Biochemist: A tyrosine sits on a helix in this site on Drosophila aralkylamine N-acetyltransferase, and our 63-residue minibinder gathers several side chains around it.

The target is MSSESGETDGIVIRVMNVSDFQDAKKAMGGNVNNDEPLDTACGRYVRKGSEQEDDEYHISMVEQGTSLVAIDEKNGGRIVGIVLAAAHTPSDLNRYSKGVKALTDFERIDIFIAKVENEANLYQRYGVSKLLCSHITNVDATMRGKGLGARLTVALIDVARSKGYPLLVANCTSFYSARQKQALGMECVYKIAYEDYKDENGQVVFNPPKPHTHVRVMAIKL

The starting binder is MKPRWDNDDSAELFDSLNFSDEQWIALEELMDRGGTPSELTVELTPEQRAAVERLLDPRAWLQ

In silico complex, binder last:
Amino acid sequence: MSSESGETDGIVIRVMNVSDFQDAKKAMGGNVNNDEPLDTACGRYVRKGSEQEDDEYHISMVEQGTSLVAIDEKNGGRIVGIVLAAAHTPSDLNRYSKGVKALTDFERIDIFIAKVENEANLYQRYGVSKLLCSHITNVDATMRGKGLGARLTVALIDVARSKGYPLLVANCTSFYSARQKQALGMECVYKIAYEDYKDENGQVVFNPPKPHTHVRVMAIKL
Amino acid sequence: MKPRWDNDDSAELFDSLNFSDEQWIALEELMDRGGTPSELTVELTPEQRAAVERLLDPRAWLQ
Repeated sequence: MSSESGETDGIVIRVMNVSDFQDAKKAMGGNVNNDEPLDTACGRYVRKGSEQEDDEYHISMVEQGTSLVAIDEKNGGRIVGIVLAAAHTPSDLNRYSKGVKALTDFERIDIFIAKVENEANLYQRYGVSKLLCSHITNVDATMRGKGLGARLTVALIDVARSKGYPLLVANCTSFYSARQKQALGMECVYKIAYEDYKDENGQVVFNPPKPHTHVRVMAIKL
Repeated sequence: MKPRWDNDDSAELFDSLNFSDEQWIALEELMDRGGTPSELTVELTPEQRAAVERLLDPRAWLQ
């Protein structure tokens, strides 16, 4: 499965191990820029979350065996792309109390995503009791424009099928990601405009740069 | 690493092409209805059209 994707350009996609995590974090940390929709919107709410808590959350996904790395074998085995994906069940819909206020930048985003997941109600819509959720796709800046994000998504679909998941879902925060997922056969089953998500004072919470106007829940039956 | 958002490779195709607000609105509307690039009602440069066509055809990315 993963060997087919790397034979022409030396890029091999494989399942991420926990031992890859620190290298993956280091490699992708240099890709922070203004095209991350919710990251660019977070600056107004200036309390940074704990790096340790963020890492523990991401490592818990890697431990499930559903996350991927893209490895450049012609360049010292450097990590040039990742997908972080993890199981999602109905109990995850209840991870925040009604009216909770975010204490960190991570929570501000995740409270919004939990609202989106509740409104999409994929368990009822598809009649399933679990799904695989793709949380992050990140491609090294030197490898962008070469289709690696799409290759990672195709590989993730294969992993999800092989592990018996009935549905793969991505909550796409970027215009580009949503359209790429659509082109790969995923369908938009729910969307909400960032302009329509407001705090208790009626102020818009996220103001990402154009062209990022909506989060879109993209899904594919497996 | 940042939670729950994509930093995918599609942005590189679009970064230098200077899409106008009108072009972005038309493109978003087309994609929401599942239309093809030939159905766009706005003018695109050849380079903009190529980027849109590539975004909608993942096989061009995998070759």

How do they meet?

Structural biologist: Every structure and change in binding here is computed, with nothing measured. That tyrosine, target Y176, lies against the binder's first helix. The second helix covers target F175 and brings acidic groups to target R179, K191, K210 and R216. Binder D9 meets the target's glycine-rich loop near G145.

Biochemist: Call the best design so far the parent. What do S10M, D21Y and W24I do together?

Structural biologist: That step ranks worse. In the parent, binder S10 touches target Y176, D21 pairs with target K210, and W24 rests on target F175, Y176 and P211. Removing a charge and a broad ring could cost those interactions, but the variant can't be placed reliably, and no swap can be singled out.

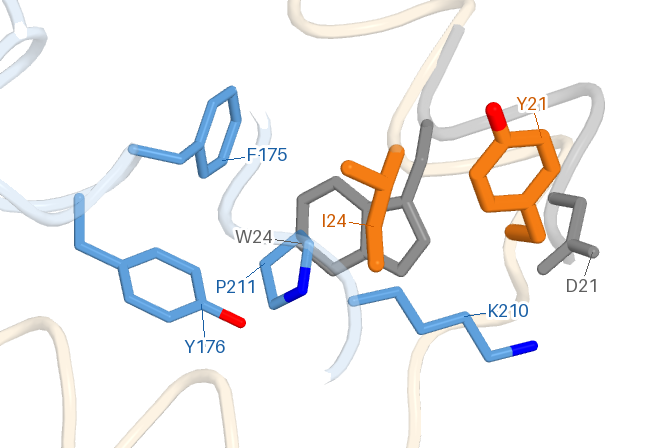
W24I and D21Y near target F175, Y176, K210 and P211, with old side chains gray, new ones orange and target residues blue. Throughout, dashed lines are the polar contacts of just the one model drawn; a bond that most other predictions lack is treated as absent in the text.

Biochemist: What about K2R?

Structural biologist: The ranking hardly moves. The lysine, in the binder's opening loop, lies against target D39, whereas arginine only grazes target H58. Binder D6 replaces W5 against target E36. The swap keeps the positive charge and seems merely to reshuffle contacts, so the parent stays.

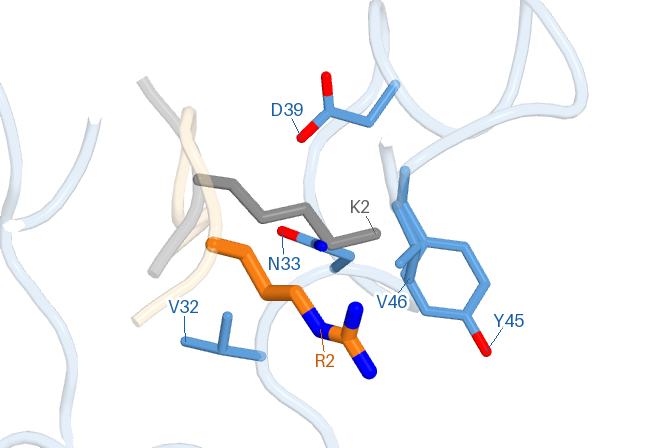
K2R with target V32, N33, D39, Y45 and V46.

Biochemist: And D6P with D32S?

Structural biologist: The pair is computed to be unfavorable. Binder D6 hydrogen-bonds to the backbone of target T137, and D32, on the second helix, forms salt bridges with target R179, K191 and R216. Proline's side chain can't hydrogen-bond and serine has no charge, so either loss might matter, though the new pose is too uncertain to tell.

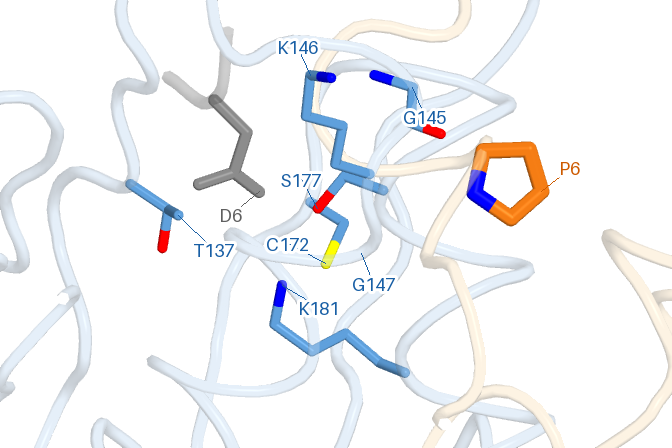
D6P laid onto the parent's pose, with target T137, G145, K146, G147, C172, S177 and K181.

Biochemist: How does E12L fare?

Structural biologist: It ranks about level with the parent and isn't kept. Glutamate and leucine both lean on target R144 from the first helix, which suggests that the charge adds little in this pose.

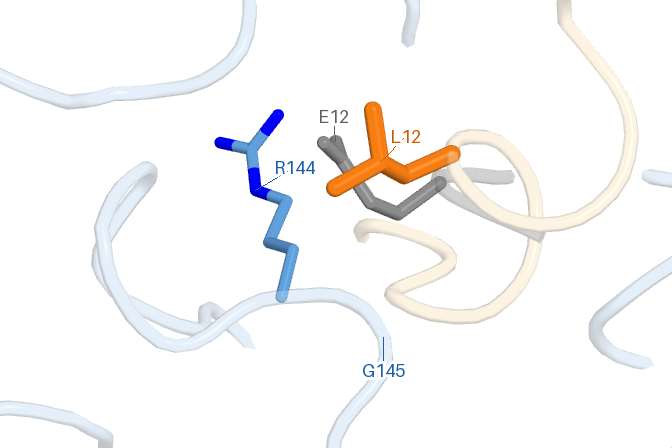
E12L beside target R144 and G145.

Biochemist: Suppose we take W5K and L62S.

Structural biologist: The modelled interface deteriorates. Binder W5 lies against target E36 and T173, while L62, in the fourth helix, skims target G147, A150 and R151. Both swaps trade hydrophobic surface for polar groups, which may cost packing, but there is no dependable pose to confirm it.

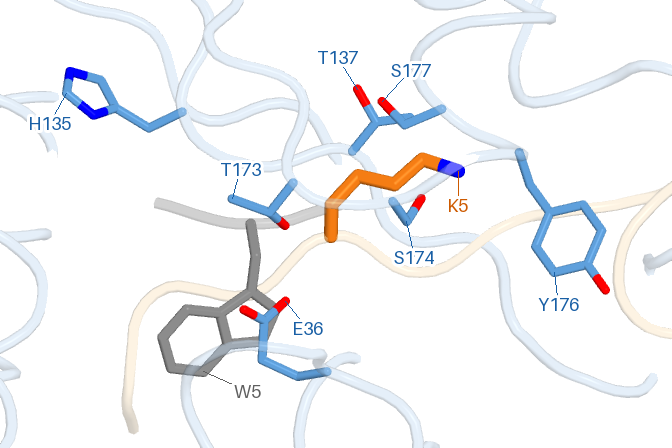
W5K among target E36, H135, T137, T173, S174, Y176 and S177.

Biochemist: What happens with L56F?

Structural biologist: It ranks far better and becomes the parent. Leucine, on the third helix, hardly reaches target A183. Phenylalanine settles against target R179, and a backbone hydrogen bond to that residue appears too. An aromatic ring suits arginine's long, flat-ended side chain, a plausible source of the gain. Elsewhere, binder N7 picks up hydrogen bonds to target N138 and V139, so the effect may extend beyond this patch.

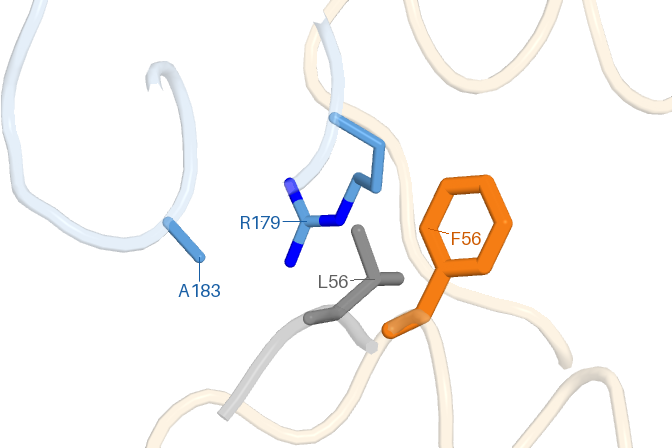
L56F beside target R179 and A183.

Biochemist: How about R4V, F14E and D32N on that parent?

Structural biologist: Together they are computed to be strongly unfavorable. Binder R4 engages target S134, H135, A170 and T173, while valine meets just target I113. Binder F14 loses its hold on target Y176 on becoming glutamate. At position 32, asparagine hydrogen-bonds to target K191 but can't keep the salt bridges to K191 and R216. Any of these could contribute.

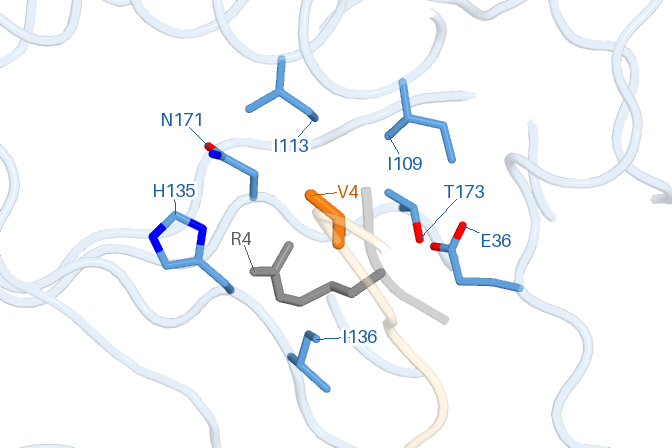
R4V, with the old binder laid onto the new pose, near target E36, I109, I113, H135, I136, N171 and T173.

Biochemist: And S10W?

Structural biologist: The modelled interface improves, and the swap is carried forward. Serine in this parent only brushes target Y176, whereas tryptophan lies against it, probably burying more of the ring. The pose also shifts, giving binder R4 backbone hydrogen bonds with target K146 and G147.

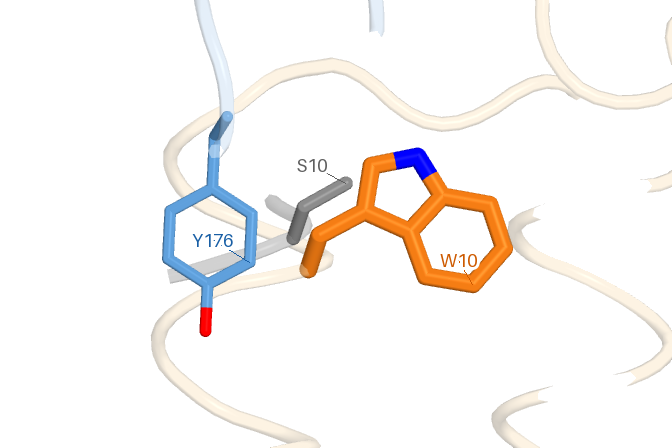
S10W next to target Y176.

Biochemist: What does I25D do?

Structural biologist: It is computed to be favorable, so it joins the parent. Isoleucine on the second helix has no lasting partner, but aspartate forms a salt bridge with target K210, which binder D21 gives up. Binder E28 also gains one with target R216. Another acid seems to suit this basic patch.

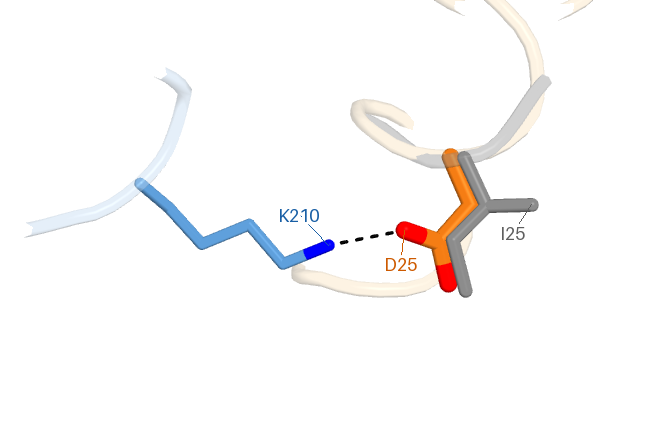
I25D next to target K210.

Biochemist: Where do D6S and F56V land?

Structural biologist: They rank far worse. By now binder D6 hydrogen-bonds to target Q180 and the backbone of target L148 and G149. Those backbone groups begin a helix, where a negative charge is usually welcome. Serine instead meets target D35, N138, V139 and R144 in a shifted pose. Valine at 56 still touches target R179, but without a ring. The two effects can't be separated.

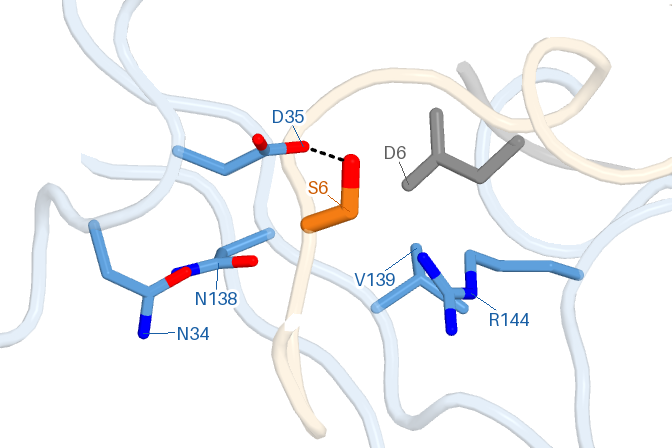
D6S, with the old binder laid onto the new pose, near target N34, D35, N138, V139 and R144.

Biochemist: What of N7H, W24V and L62I?

Structural biologist: The modelled interface deteriorates sharply, and the binder sits differently. Its residue 7 leaves target Y176 for a backbone hydrogen bond with target T137. Where W24 spans target F175, K210 and P211, valine reaches only P211. Isoleucine at 62 loses leucine's contact with target A183 and L184. With so much moving, the cause is unresolved.

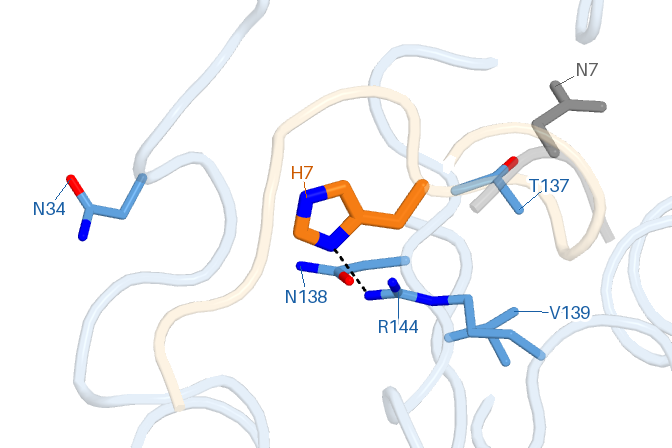
N7H, with the old binder laid onto the new pose, near target N34, T137, N138, V139 and R144.

Biochemist: And the step with R4P, W5M and F14M?

Structural biologist: That ranks better, and all three are kept. Proline preserves the backbone hydrogen bond with target K146 and nestles against target G147. Binder residue 5 makes only glancing contact either way. Flexible M14 fits against target Y176, which phenylalanine in this parent scarcely reaches, and binder L55 and W61 arrive there too. Better coverage of the tyrosine may explain it, but the credit belongs to the set.

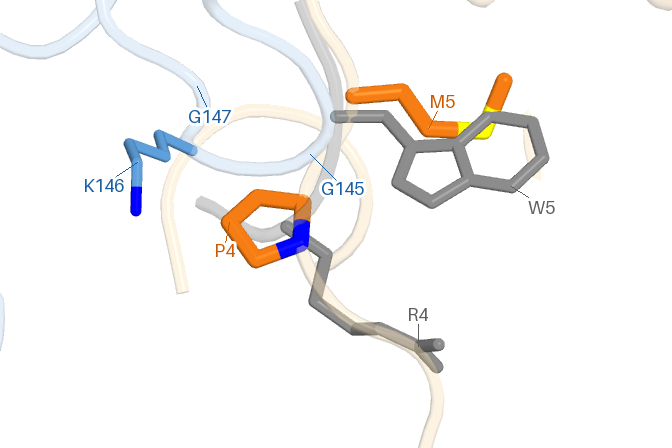
R4P and W5M along target G145, K146 and G147.

Biochemist: How do N7P and M31L compare with that parent?

Structural biologist: They are computed to be favorable and carry forward together. Asparagine touches target Y176, and proline extends that to target S177 and Q180. It sits at the start of the first helix, where proline is well tolerated. Leucine keeps methionine's contacts with target F175, R179, Q182 and R216, losing A178. The contacts hint at the proline, but neither swap is tested alone.

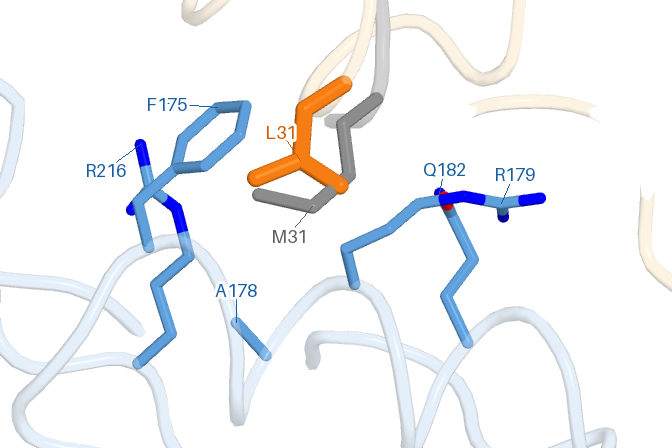
M31L among target F175, A178, R179, Q182 and R216.

Biochemist: What about L27S?

Structural biologist: The rank is essentially unchanged, and the parent stands. Leucine on the second helix rests on target F175, which serine only grazes. Binder E28 and L31 gain contacts with target P211 and Q182, respectively, perhaps compensating.

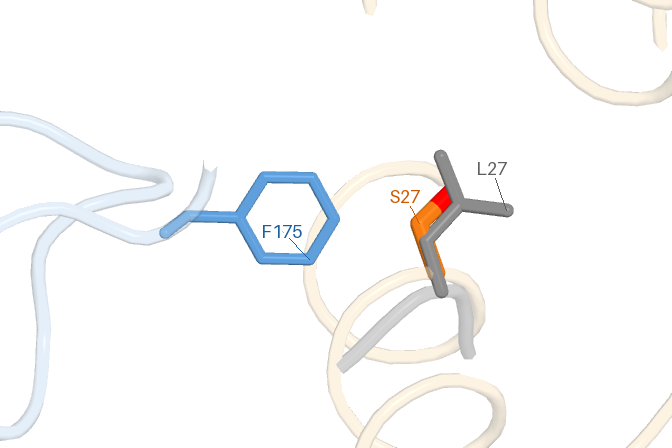
L27S beside target F175.

Biochemist: And W24I alone?

Structural biologist: It ranks worse, so tryptophan stays. Both residues touch target K210 and P211, so the local contacts don't explain it. The broader ring may help seat the binder, since its W61 loses target Y176 and its L62 loses target R151 in the variant.

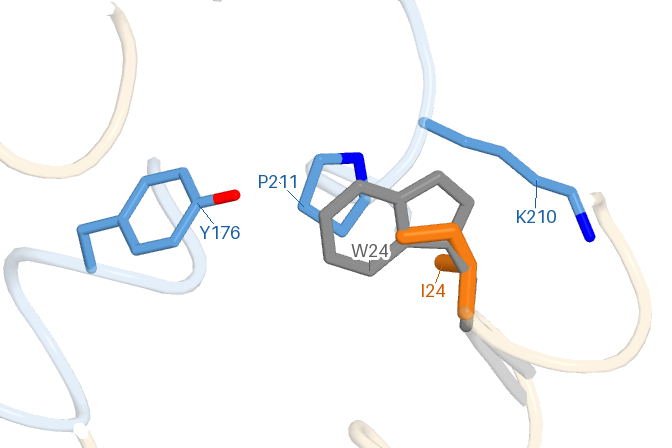
W24I with target Y176, K210 and P211.

Biochemist: Which design is best overall?

Structural biologist: The one carrying R4P, W5M, N7P, S10W, F14M, I25D, M31L and L56F. It ranks far better than the start, and its interface is predicted with confidence.

Its sequence is MKPPMDPDDWAELMDSLNFSDEQWDALEELLDRGGTPSELTVELTPEQRAAVERLFDPRAWLQ

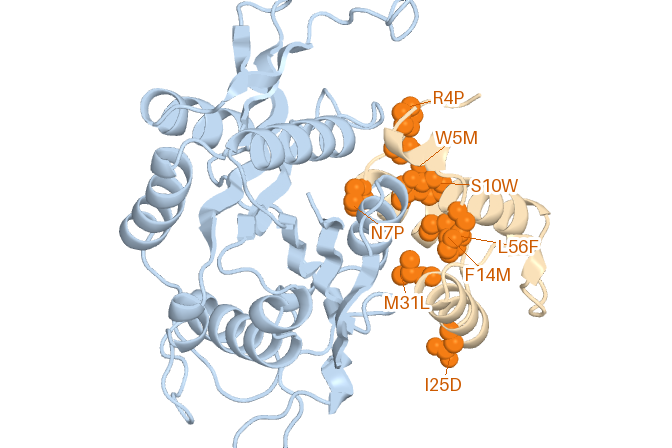
The final complex, with the target pale blue, the binder pale orange and side chains that differ from the start as orange spheres.

Biochemist: So what does this target want from a binder?

Structural biologist: The predictions favor nonpolar cover for target Y176, supplied by binder P7, W10, M14, L55 and W61, and an aromatic ring at 56 against target R179. They favor acids at binder 25, 28 and 32, facing target K210, R216 and K191, and a broad ring at 24 over target K210 and P211. Binder D6 caps the target helix at L148, L31 covers target F175, and L62 rests near target V154 and L184.

Single swaps support W10, W24, D25 and F56, while the rest is inferred from contacts or combined swaps. Binder positions 2, 12 and 27 tolerate the changes tried. The predictions argue against shrinking W24 and, less certainly, against removing the acids at 6 and 32, putting a charge at 14, losing the ring at 56 or replacing L62.